# Fitting a nanobody to a DUF1617 family protein

How does a binder grip a surface where charged, polar and oily groups lie side by side? This site, on a DUF1617 family protein from Bacillaceae, spans helices and loops in which glutamines, acids and bases mingle with aliphatic and aromatic side chains. A nanobody must cover the nonpolar patches while finding partners for any polar groups it hides from water.

Target sequence: MNVSIKHAYLGQVTSLLFDLALKGKESRHRTRFIKLLTERSQDVEEQRKALAEEHAEKDSDGKPAVENEKYVIVDQQAFHDDYEELLNESFVIDGGDHQEMLKTIKRVLDECDKNFSGQEAVVYDYICEQFEGGDE

Starting nanobody: EVQLVESGGGLVQPGGSLRLSCAASGYTSGIDWMGWYRQAPGKGREFVAAIDSGEYLFYADSVKGRFTISRDNSKNTVYLQMNSLRAEDTAVYYCAARYLRFPRLNYWGQGTQVTVSS

Predicted complex (target, then binder):
């Protein structure tokens, strides 16, 4: 089983899973999965910072110029195009050592009886689709 | 749902100043970006200025050095200080709030008129 999650969804998938009331093996496997998502989210945030510094206006010393301690980005569209590309890339989790965890998460999602609405329902549908093995 | 309410528009002479405000209310958690667009009669909506969750500032070339964007401590209100106004700045100014991460949602205010005329 391989699960692929776009960087754009990592935060909201993490929040959705964190709020589930689980116990025993299900809770341990959910926590392990969230740890993987959180570690990847930190890497994505570091990449966003690097993009912001690359696109930041530079001062006479070649360092990022600041306005009230904030970077000023030279080209909003160029920065957002690069960031959107990063957000559309995916974190792929192969079965391997994670196979039992991924099976547990799929079961938790399939058997979930929580009512989701609004944005949370969209996130729930998305993550369920990722556990269907990319059958989309 | 996010609601955006703009204020501060009006009539001003060339070289004058105005300060626009946009207050966000409702579900504001996770907004990645708040900013301003403007639309002059017969033209498309164009980007003006924005501030994002990483505290980065964005300005269109046409307003850089004249306009300053800022945000209050609550992060729910953004301000656009417009100095050295010109006739070509005449437009309806729209506040926008965006979630850049999924779900990708854009919210718009109703707009506030800025008119620069002698």
């Amino acid at each position: 089983m391989n699960v692929s999650i776009k960087h754009a969804y990592l935060g909201q998938v993490t929040s959705l899973l964190f709020d589930l009331a689980l116990k025993g093996k299900e809770s341990r496997h959910r926590t392990r999965f969230i740890k993987l998502l959180t570690e990847r989210s930190q890497d994505v945030e570091e990449q966003r910072k690097a993009l912001a510094e690359e696109h930041a206006e530079k001062d006479s010393d070649g360092k990022p110029a600041v306005e009230n301690e904030k970077y000023v980005i030279v080209d909003q569209q160029a920065f957002h195009d690069d960031y959107e590309e990063l957000l559309n890339e995916s974190f792929v989790i192969d079965g391997g050592d994670h196979q039992e965890m991924l099976k547990t998460i799929k079961r938790v999602l399939d058997e979930c009886d929580k009512n989701f609405s609004g944005q949370e329902a969209v996130v729930y549908d998305y993550i369920c689709e990722q556990f269907e093995g990319g059958d989309e | 749902e996010v609601q955006l309410v703009e204020s501060g528009g009006g009539l001003v002479q060339p070289g004058g100043s105005l300060r626009l405000s946009c207050a966000a209310s409702g579900y504001t958690s996770g907004i990645d970006w708040m900013g301003w667009y403007r639309q002059a009669p017969g033209k498309g909506r164009e980007f003006v200025a924005a501030i994002d969750s990483g505290e980065y500032l964005f300005y269109a070339d046409s307003v850089k050095g004249r306009f300053t964007i800022s945000r209050d401590n609550s992060k729910n209100t953004v301000y656009l200080q417009m100095n050295s106004l010109r006739a070509e700045d005449t437009a309806v100014y729209y506040c926008a709030a965006r979630y850049l991460r999924f779900p990708r949602l854009n919210y718009w205010g109703q707009g506030t008129q800025v008119t620069v005329s002698s």

Every binding outcome here comes from scoring the interface of a predicted structure, so neither structures nor outcomes are measured. Numbering is sequential along each chain and follows no antibody scheme. Each variant is built on and compared with the baseline, the best design so far.

## L100P and R101I

Q: Would you call L100P with R101I, in the binder's CDR3 loop, a gain or a loss for binding?

A: A large predicted gain, and both mutations enter the baseline. L100 lies against target Y83, whereas P100 meets A8 and L87. R101 touches target A8 and L87, whereas I101 nestles among A8, Y9 and Q12.

Elsewhere, binder Y27, S53 and Y107 gain hydrogen bonds to target Q12, R48 and Q119, respectively, while binder W33 leaves target H80 and binder F102 leaves target Y9. Proline may stiffen the loop, and isoleucine may suit this uncharged patch, but neither can be credited alone.

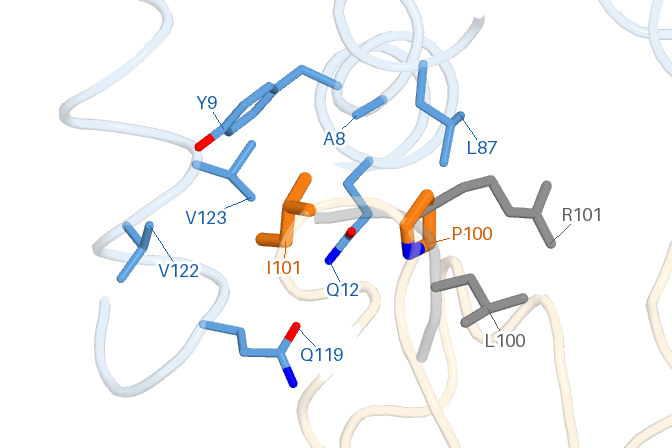
L100P and R101I near target A8, Y9, Q12 and L87, with old side chains gray, new ones orange and target residues blue. Throughout, dashed lines are the polar contacts of just the one model drawn; some don't hold up in repeat predictions, and the text doesn't count them.

## D52W

Q: Can you tell whether D52W, in CDR2, improves or worsens binding?

A: It greatly worsens predicted binding. Binder D52 rests against target R48 and forms a salt bridge with it, while the tryptophan variant has no reliable bound arrangement. The large indole may be too bulky here.

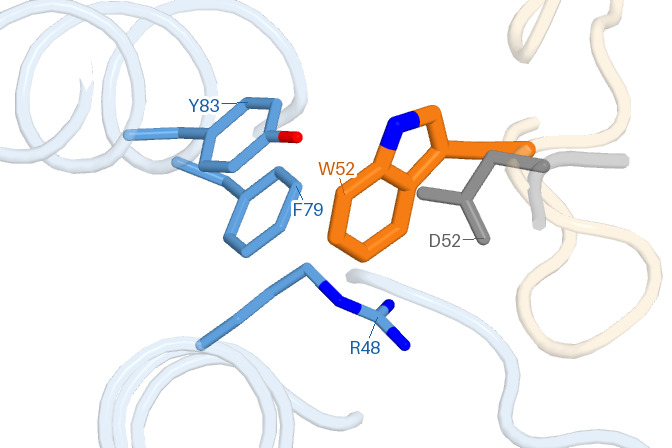
D52W beside target R48, F79 and Y83.

## Y56F and F58Y

Q: Which label fits Y56F with F58Y, in CDR2: beneficial, detrimental or neutral?

A: Strongly detrimental, as modelled. Binder Y56 contacts target R48, A52, Y71 and I73, and binder F58 contacts I73, Q76 and F79. With a hydroxyl removed from one ring and added to the other, the nanobody cannot be placed with confidence. Either mutation, or both, could be responsible.

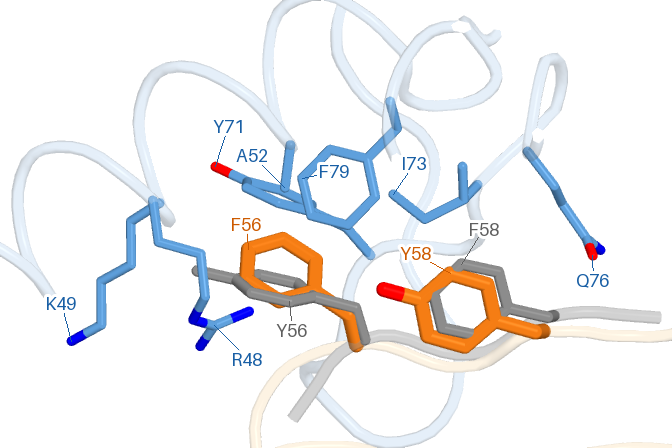
Y56F and F58Y among target R48, A52, Y71, I73, Q76 and F79.

## D52N

Q: In your view, is the CDR2 variant D52N a gain or a loss?

A: Seemingly a gain in predicted binding, and N52 joins the baseline. The aspartate's salt bridge and packing with target R48 give way to a hydrogen bond from the amide. Asparagine is nearly the same size but neutral, which suggests that a small polar group serves here without needing a charge.

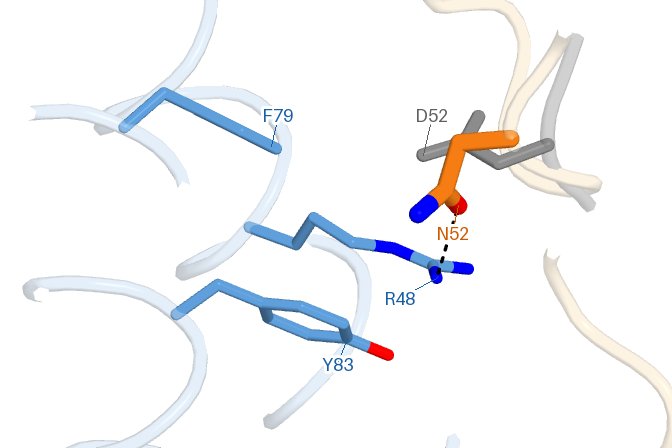
D52N with target R48, F79 and Y83.

## L57V

Q: Does L57V, in CDR2, improve or worsen binding?

A: It is predicted to worsen it sharply. Binder L57 pairs its backbone with those of target Y71 and I73 while leaning on E67, K70 and V72. The valine variant yields no trustworthy complex. Shorter, and branched closer to the backbone, valine may fail to reach that target loop.

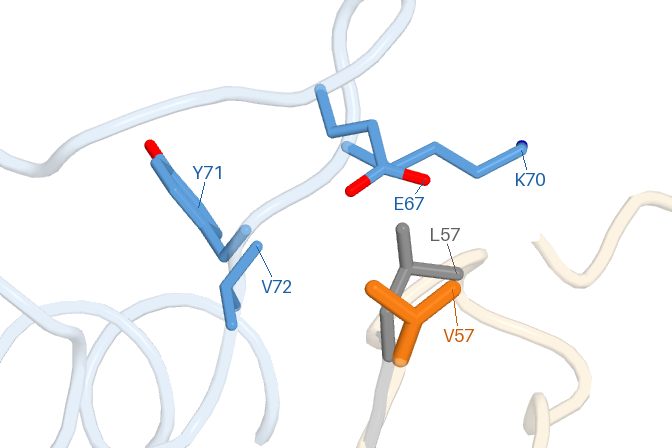
L57V, laid onto the baseline pose, with target E67, K70, Y71 and V72.

## I101T

Q: Is I101T, in CDR3, beneficial, detrimental or neutral?

A: Highly detrimental in the prediction. Binder I101 fits against target A8, Y9 and Q12, but with threonine the binding mode becomes uncertain. Threonine keeps the branching while being smaller and more polar, so nonpolar bulk probably matters here.

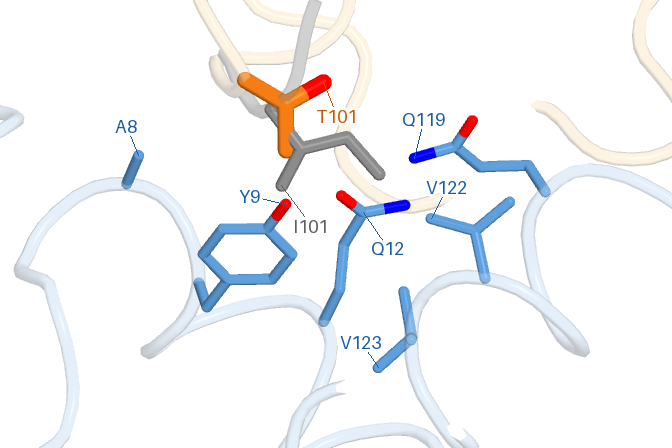
I101T near target A8, Y9, Q12 and V122.

## L57I

Q: Would you expect a gain or a loss from L57I, in CDR2?

A: A large computed loss. I57 keeps the backbone hydrogen bonds to target Y71 and I73 and still touches K70, but gives up E67 and V72. Binder Y59 also stops packing against target E67. Since leucine and isoleucine are isomers, shape appears to count, beyond oiliness alone.

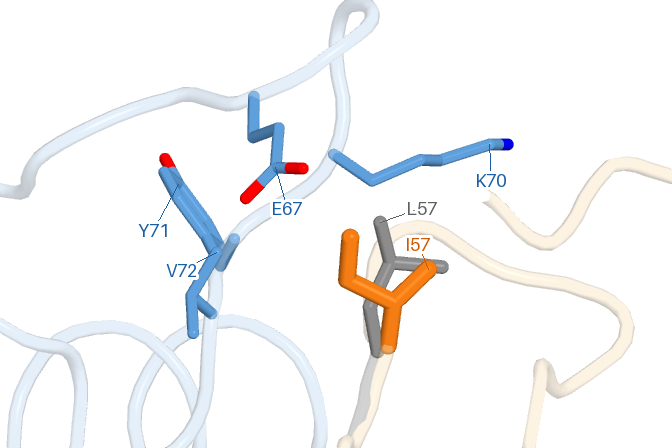
L57I beside target E67, K70, Y71 and V72.

## Y27I

Q: Can you tell whether Y27I, in CDR1, improves or worsens binding?

A: It worsens modelled binding considerably. Binder Y27 hydrogen-bonds to target Q12 and lies against Q119 and E120. No dependable pose emerges with isoleucine, which plausibly lacks both the reach and the hydroxyl needed to link these residues.

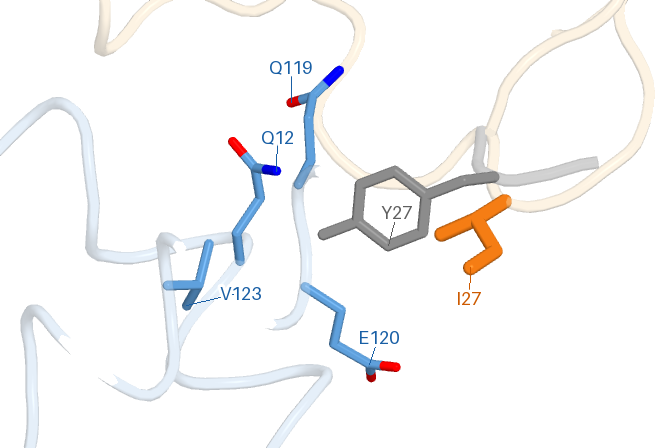
Y27I, laid onto the baseline pose, with target Q12, Q119, E120 and V123.

## R104Y

Q: Which would you choose for R104Y, in CDR3: beneficial, detrimental or neutral?

A: Detrimental, by prediction. Binder R104 forms salt bridges with target D81 and E84. Tyrosine instead touches H80 and E84 and hydrogen-bonds to D81. Binder E55 gains a salt bridge to target K70, and the backbone of binder P103 bonds to target H80. These additions apparently do not make up for removing a positive charge beside two acids.

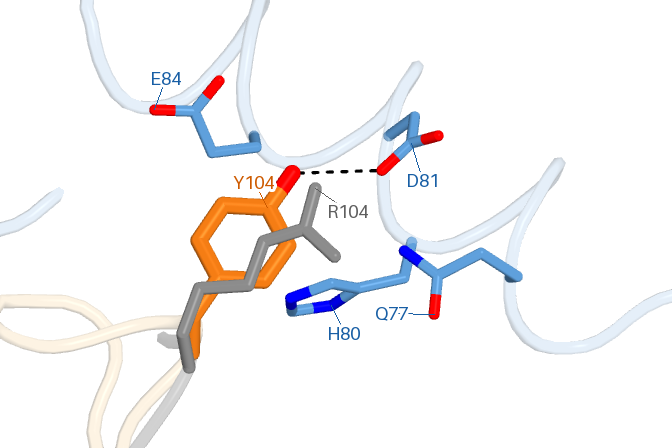
R104Y with target Q77, H80, D81 and E84.

## G30N

Q: Is the CDR1 variant G30N a gain or a loss, in your view?

A: A predicted gain, and N30 is carried forward. Glycine only grazes target Q12, whereas asparagine sits against G11 and Q12 and hydrogen-bonds to S15 and the G11 backbone. A short amide seems well matched to this polar helix surface.

Other shifts may contribute: binder D32 settles against target Y83, binder E55 against R48, and the backbone of binder G54 bonds to K70. Binder Y56, however, loses target Y71.

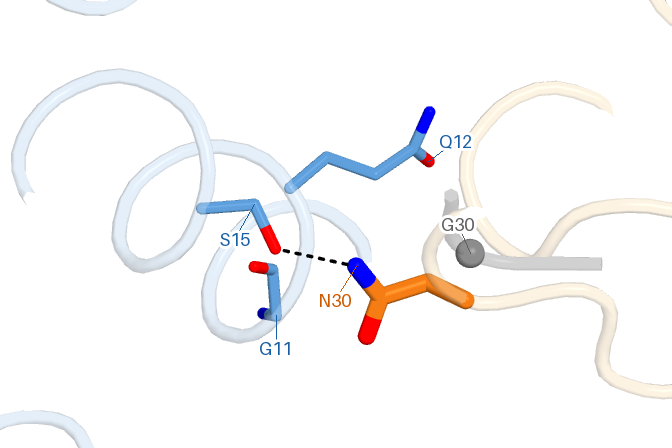
G30N beside target G11, Q12 and S15.

## F102L

Q: Does F102L, in CDR3, improve or worsen binding?

A: It is expected to worsen it greatly. Binder F102 rests on target V122, and the leucine variant has no convincing placement. Both side chains are hydrophobic, so the ring's size or flatness may be what supports the contact or the loop.

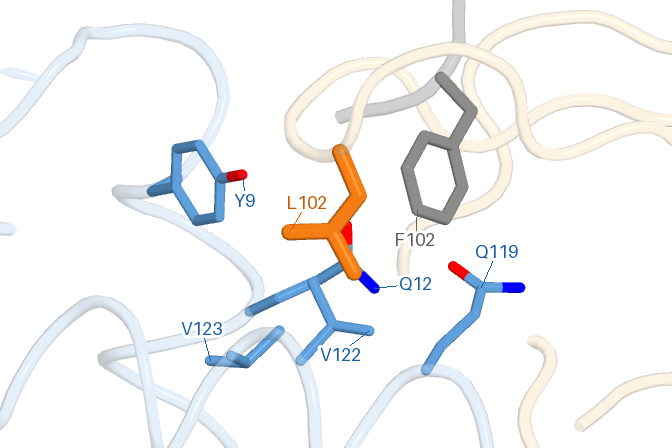
F102L, laid onto the baseline pose, near target Y9, Q119, V122 and V123.

## D32E

Q: How would you label D32E, in CDR1: beneficial, detrimental or neutral?

A: Very detrimental, as computed. Either acid forms a salt bridge with target R48 and both touches and hydrogen-bonds to Y83, so the local contacts do not explain the result. Binder E55, though, loses its packing against target R48 and its bond to the K49 backbone. The extra methylene may disturb this neighboring network.

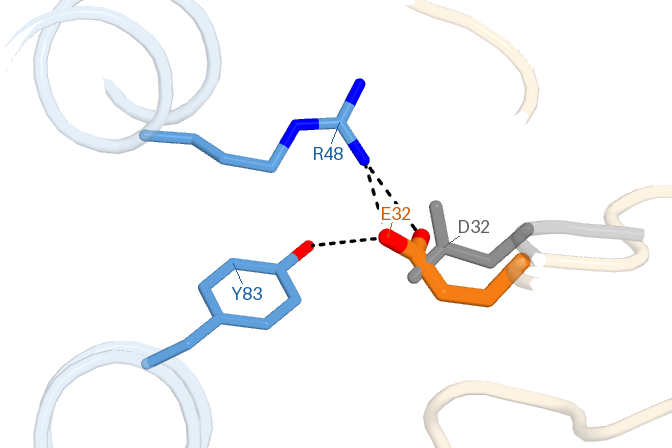
D32E with target R48 and Y83.

## L57G

Q: Would you call L57G, in CDR2, a gain or a loss?

A: A heavy predicted loss, with no well-defined complex. Glycine could in principle keep leucine's backbone bonds to target Y71 and I73. However, it offers no side chain to E67, K70 and V72, and its flexibility may loosen the strand.

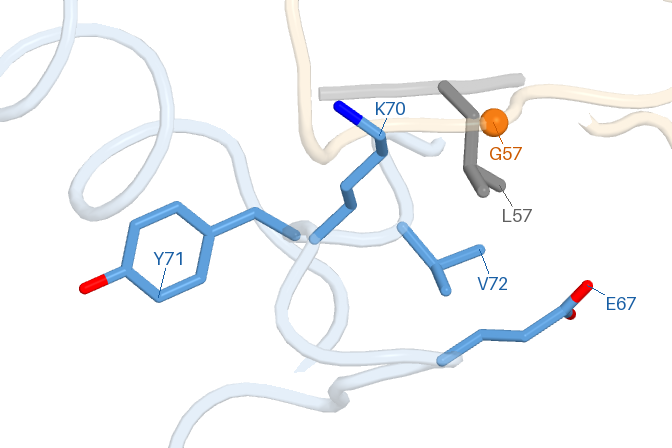
L57G, laid onto the baseline pose, beside target E67, K70, Y71 and V72.

## Y99F and R104Y

Q: Do Y99F and R104Y together, in CDR3, improve or worsen binding?

A: They worsen predicted binding severely. F99 touches target Q119 just as Y99 does. Y104 replaces the salt bridge to target E84 with a hydrogen bond and packing, and binder P103 loses contact with E84. R104Y alone is unfavorable on an earlier baseline, so it probably contributes, but the cost of Y99F is not isolated.

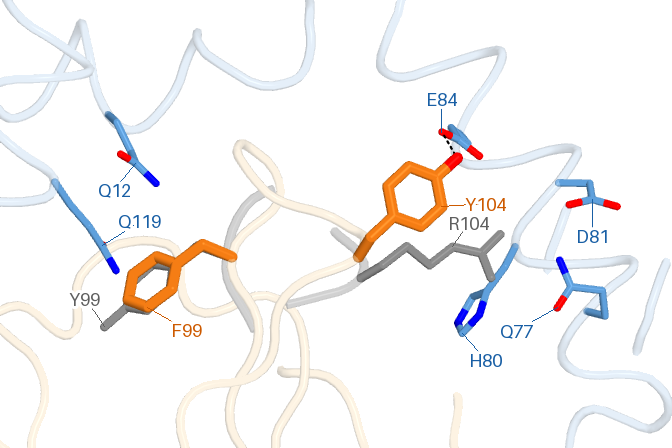
Y99F and R104Y with target Q12, H80, D81, E84 and Q119.

## N30R

Q: Is N30R, in CDR1, beneficial, detrimental or neutral?

A: Strongly detrimental in the model. Binder N30 fits against target G11 and Q12 and bonds to G11 and S15, while arginine leaves the nanobody's position unresolved. A long, charged side chain may not fit so close to the helix.

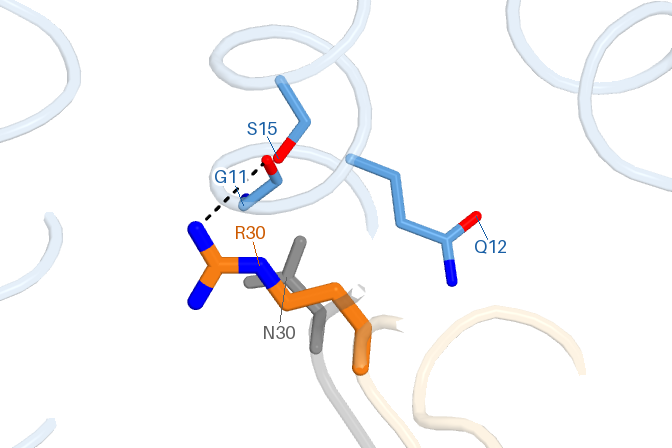
N30R near target G11, Q12 and S15.

## I51Y

Q: Do you see I51Y, in CDR2, as a gain or a loss?

A: Seemingly a large loss in computed binding. Both side chains touch target K70. Binder N52 and S53 gain hydrogen bonds to target R48, but binder E55 gives up its packing and salt bridge there and meets K70 instead. Binder G54 loses its backbone bond to K70. The larger ring may rearrange CDR2 unfavorably.

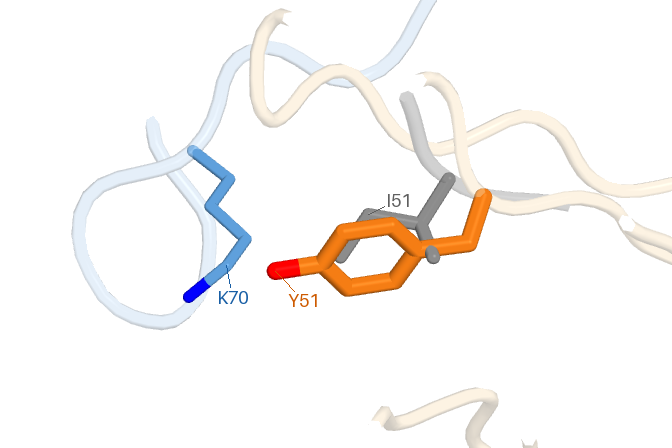
I51Y beside target K70.

## Y99L

Q: Can you tell whether Y99L, in CDR3, improves or worsens binding?

A: It is modelled to worsen it substantially. Tyrosine presses against target Q119, whereas leucine merely brushes Q12 and Q119. Binder S29 and N30 also lose their hydrogen bonds to target S15, and N30 stops packing against G11. The ring may help hold CDR1 in place.

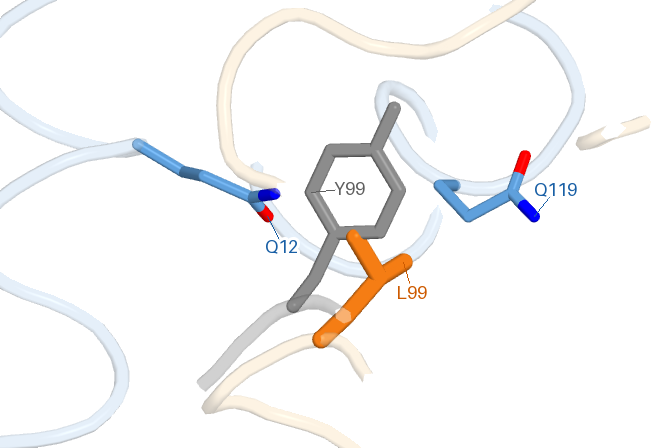
Y99L with target Q12 and Q119.

## L57W

Q: Which label suits L57W, in CDR2: beneficial, detrimental or neutral?

A: Highly detrimental to predicted binding. Leucine fits against target E67, K70 and V72, but tryptophan gives no credible docking. Its bulk may crowd the loop and obstruct backbone pairing with target Y71 and I73.

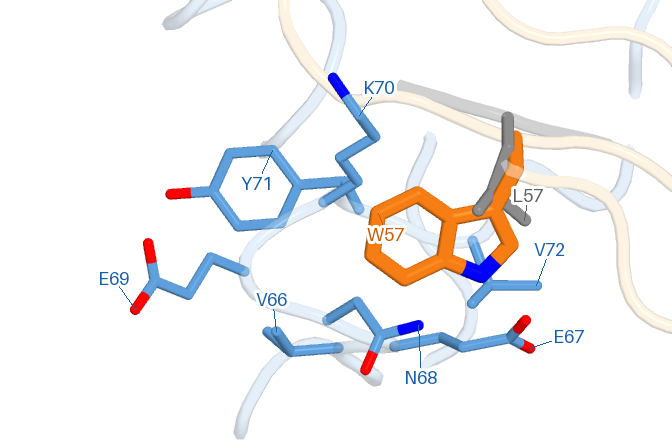
L57W, laid onto the baseline pose, along target V66 through V72.

## What this target wants from a binder

The best design carries G30N, D52N, L100P and R101I. Its modelled interface is confident, and it is predicted to bind far better than the starting nanobody.

Final sequence: EVQLVESGGGLVQPGGSLRLSCAASGYTSNIDWMGWYRQAPGKGREFVAAINSGEYLFYADSVKGRFTISRDNSKNTVYLQMNSLRAEDTAVYYCAARYPIFPRLNYWGQGTQVTVSS

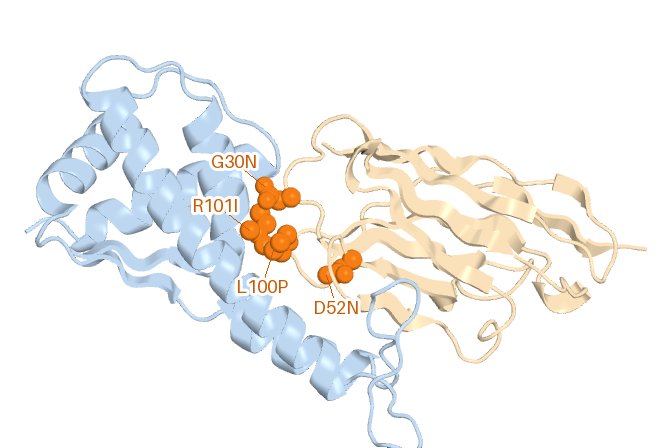
The whole final complex, with the target pale blue, the binder pale orange and side chains that differ from the start as orange spheres.

In CDR2, the predictions favor a backbone paired with target Y71 and I73, with leucine at binder position 57 flanked by the rings of Y56 and F58. They prefer isoleucine to tyrosine at 51 and a small neutral amide at 52. In the final model, binder D32 and E55 supply the salt bridges to target R48.

In CDR3, they favor P100 together with nonpolar I101 near target A8, aromatic Y99 and F102 against target Q119 and V122, and positive R104 opposite target E84. In CDR1, they favor hydrogen bonds from Y27 to target Q12 and from compact N30 to target G11 and S15.

They disfavor bulky replacements at binder positions 30, 51, 52 and 57, aliphatic substitutes for the rings at 27, 99 and 102, and shrinking residue 57 or 101. Even L57I and D32E carry large predicted costs, so a side chain here needs the appropriate length and branching as well as the appropriate chemistry.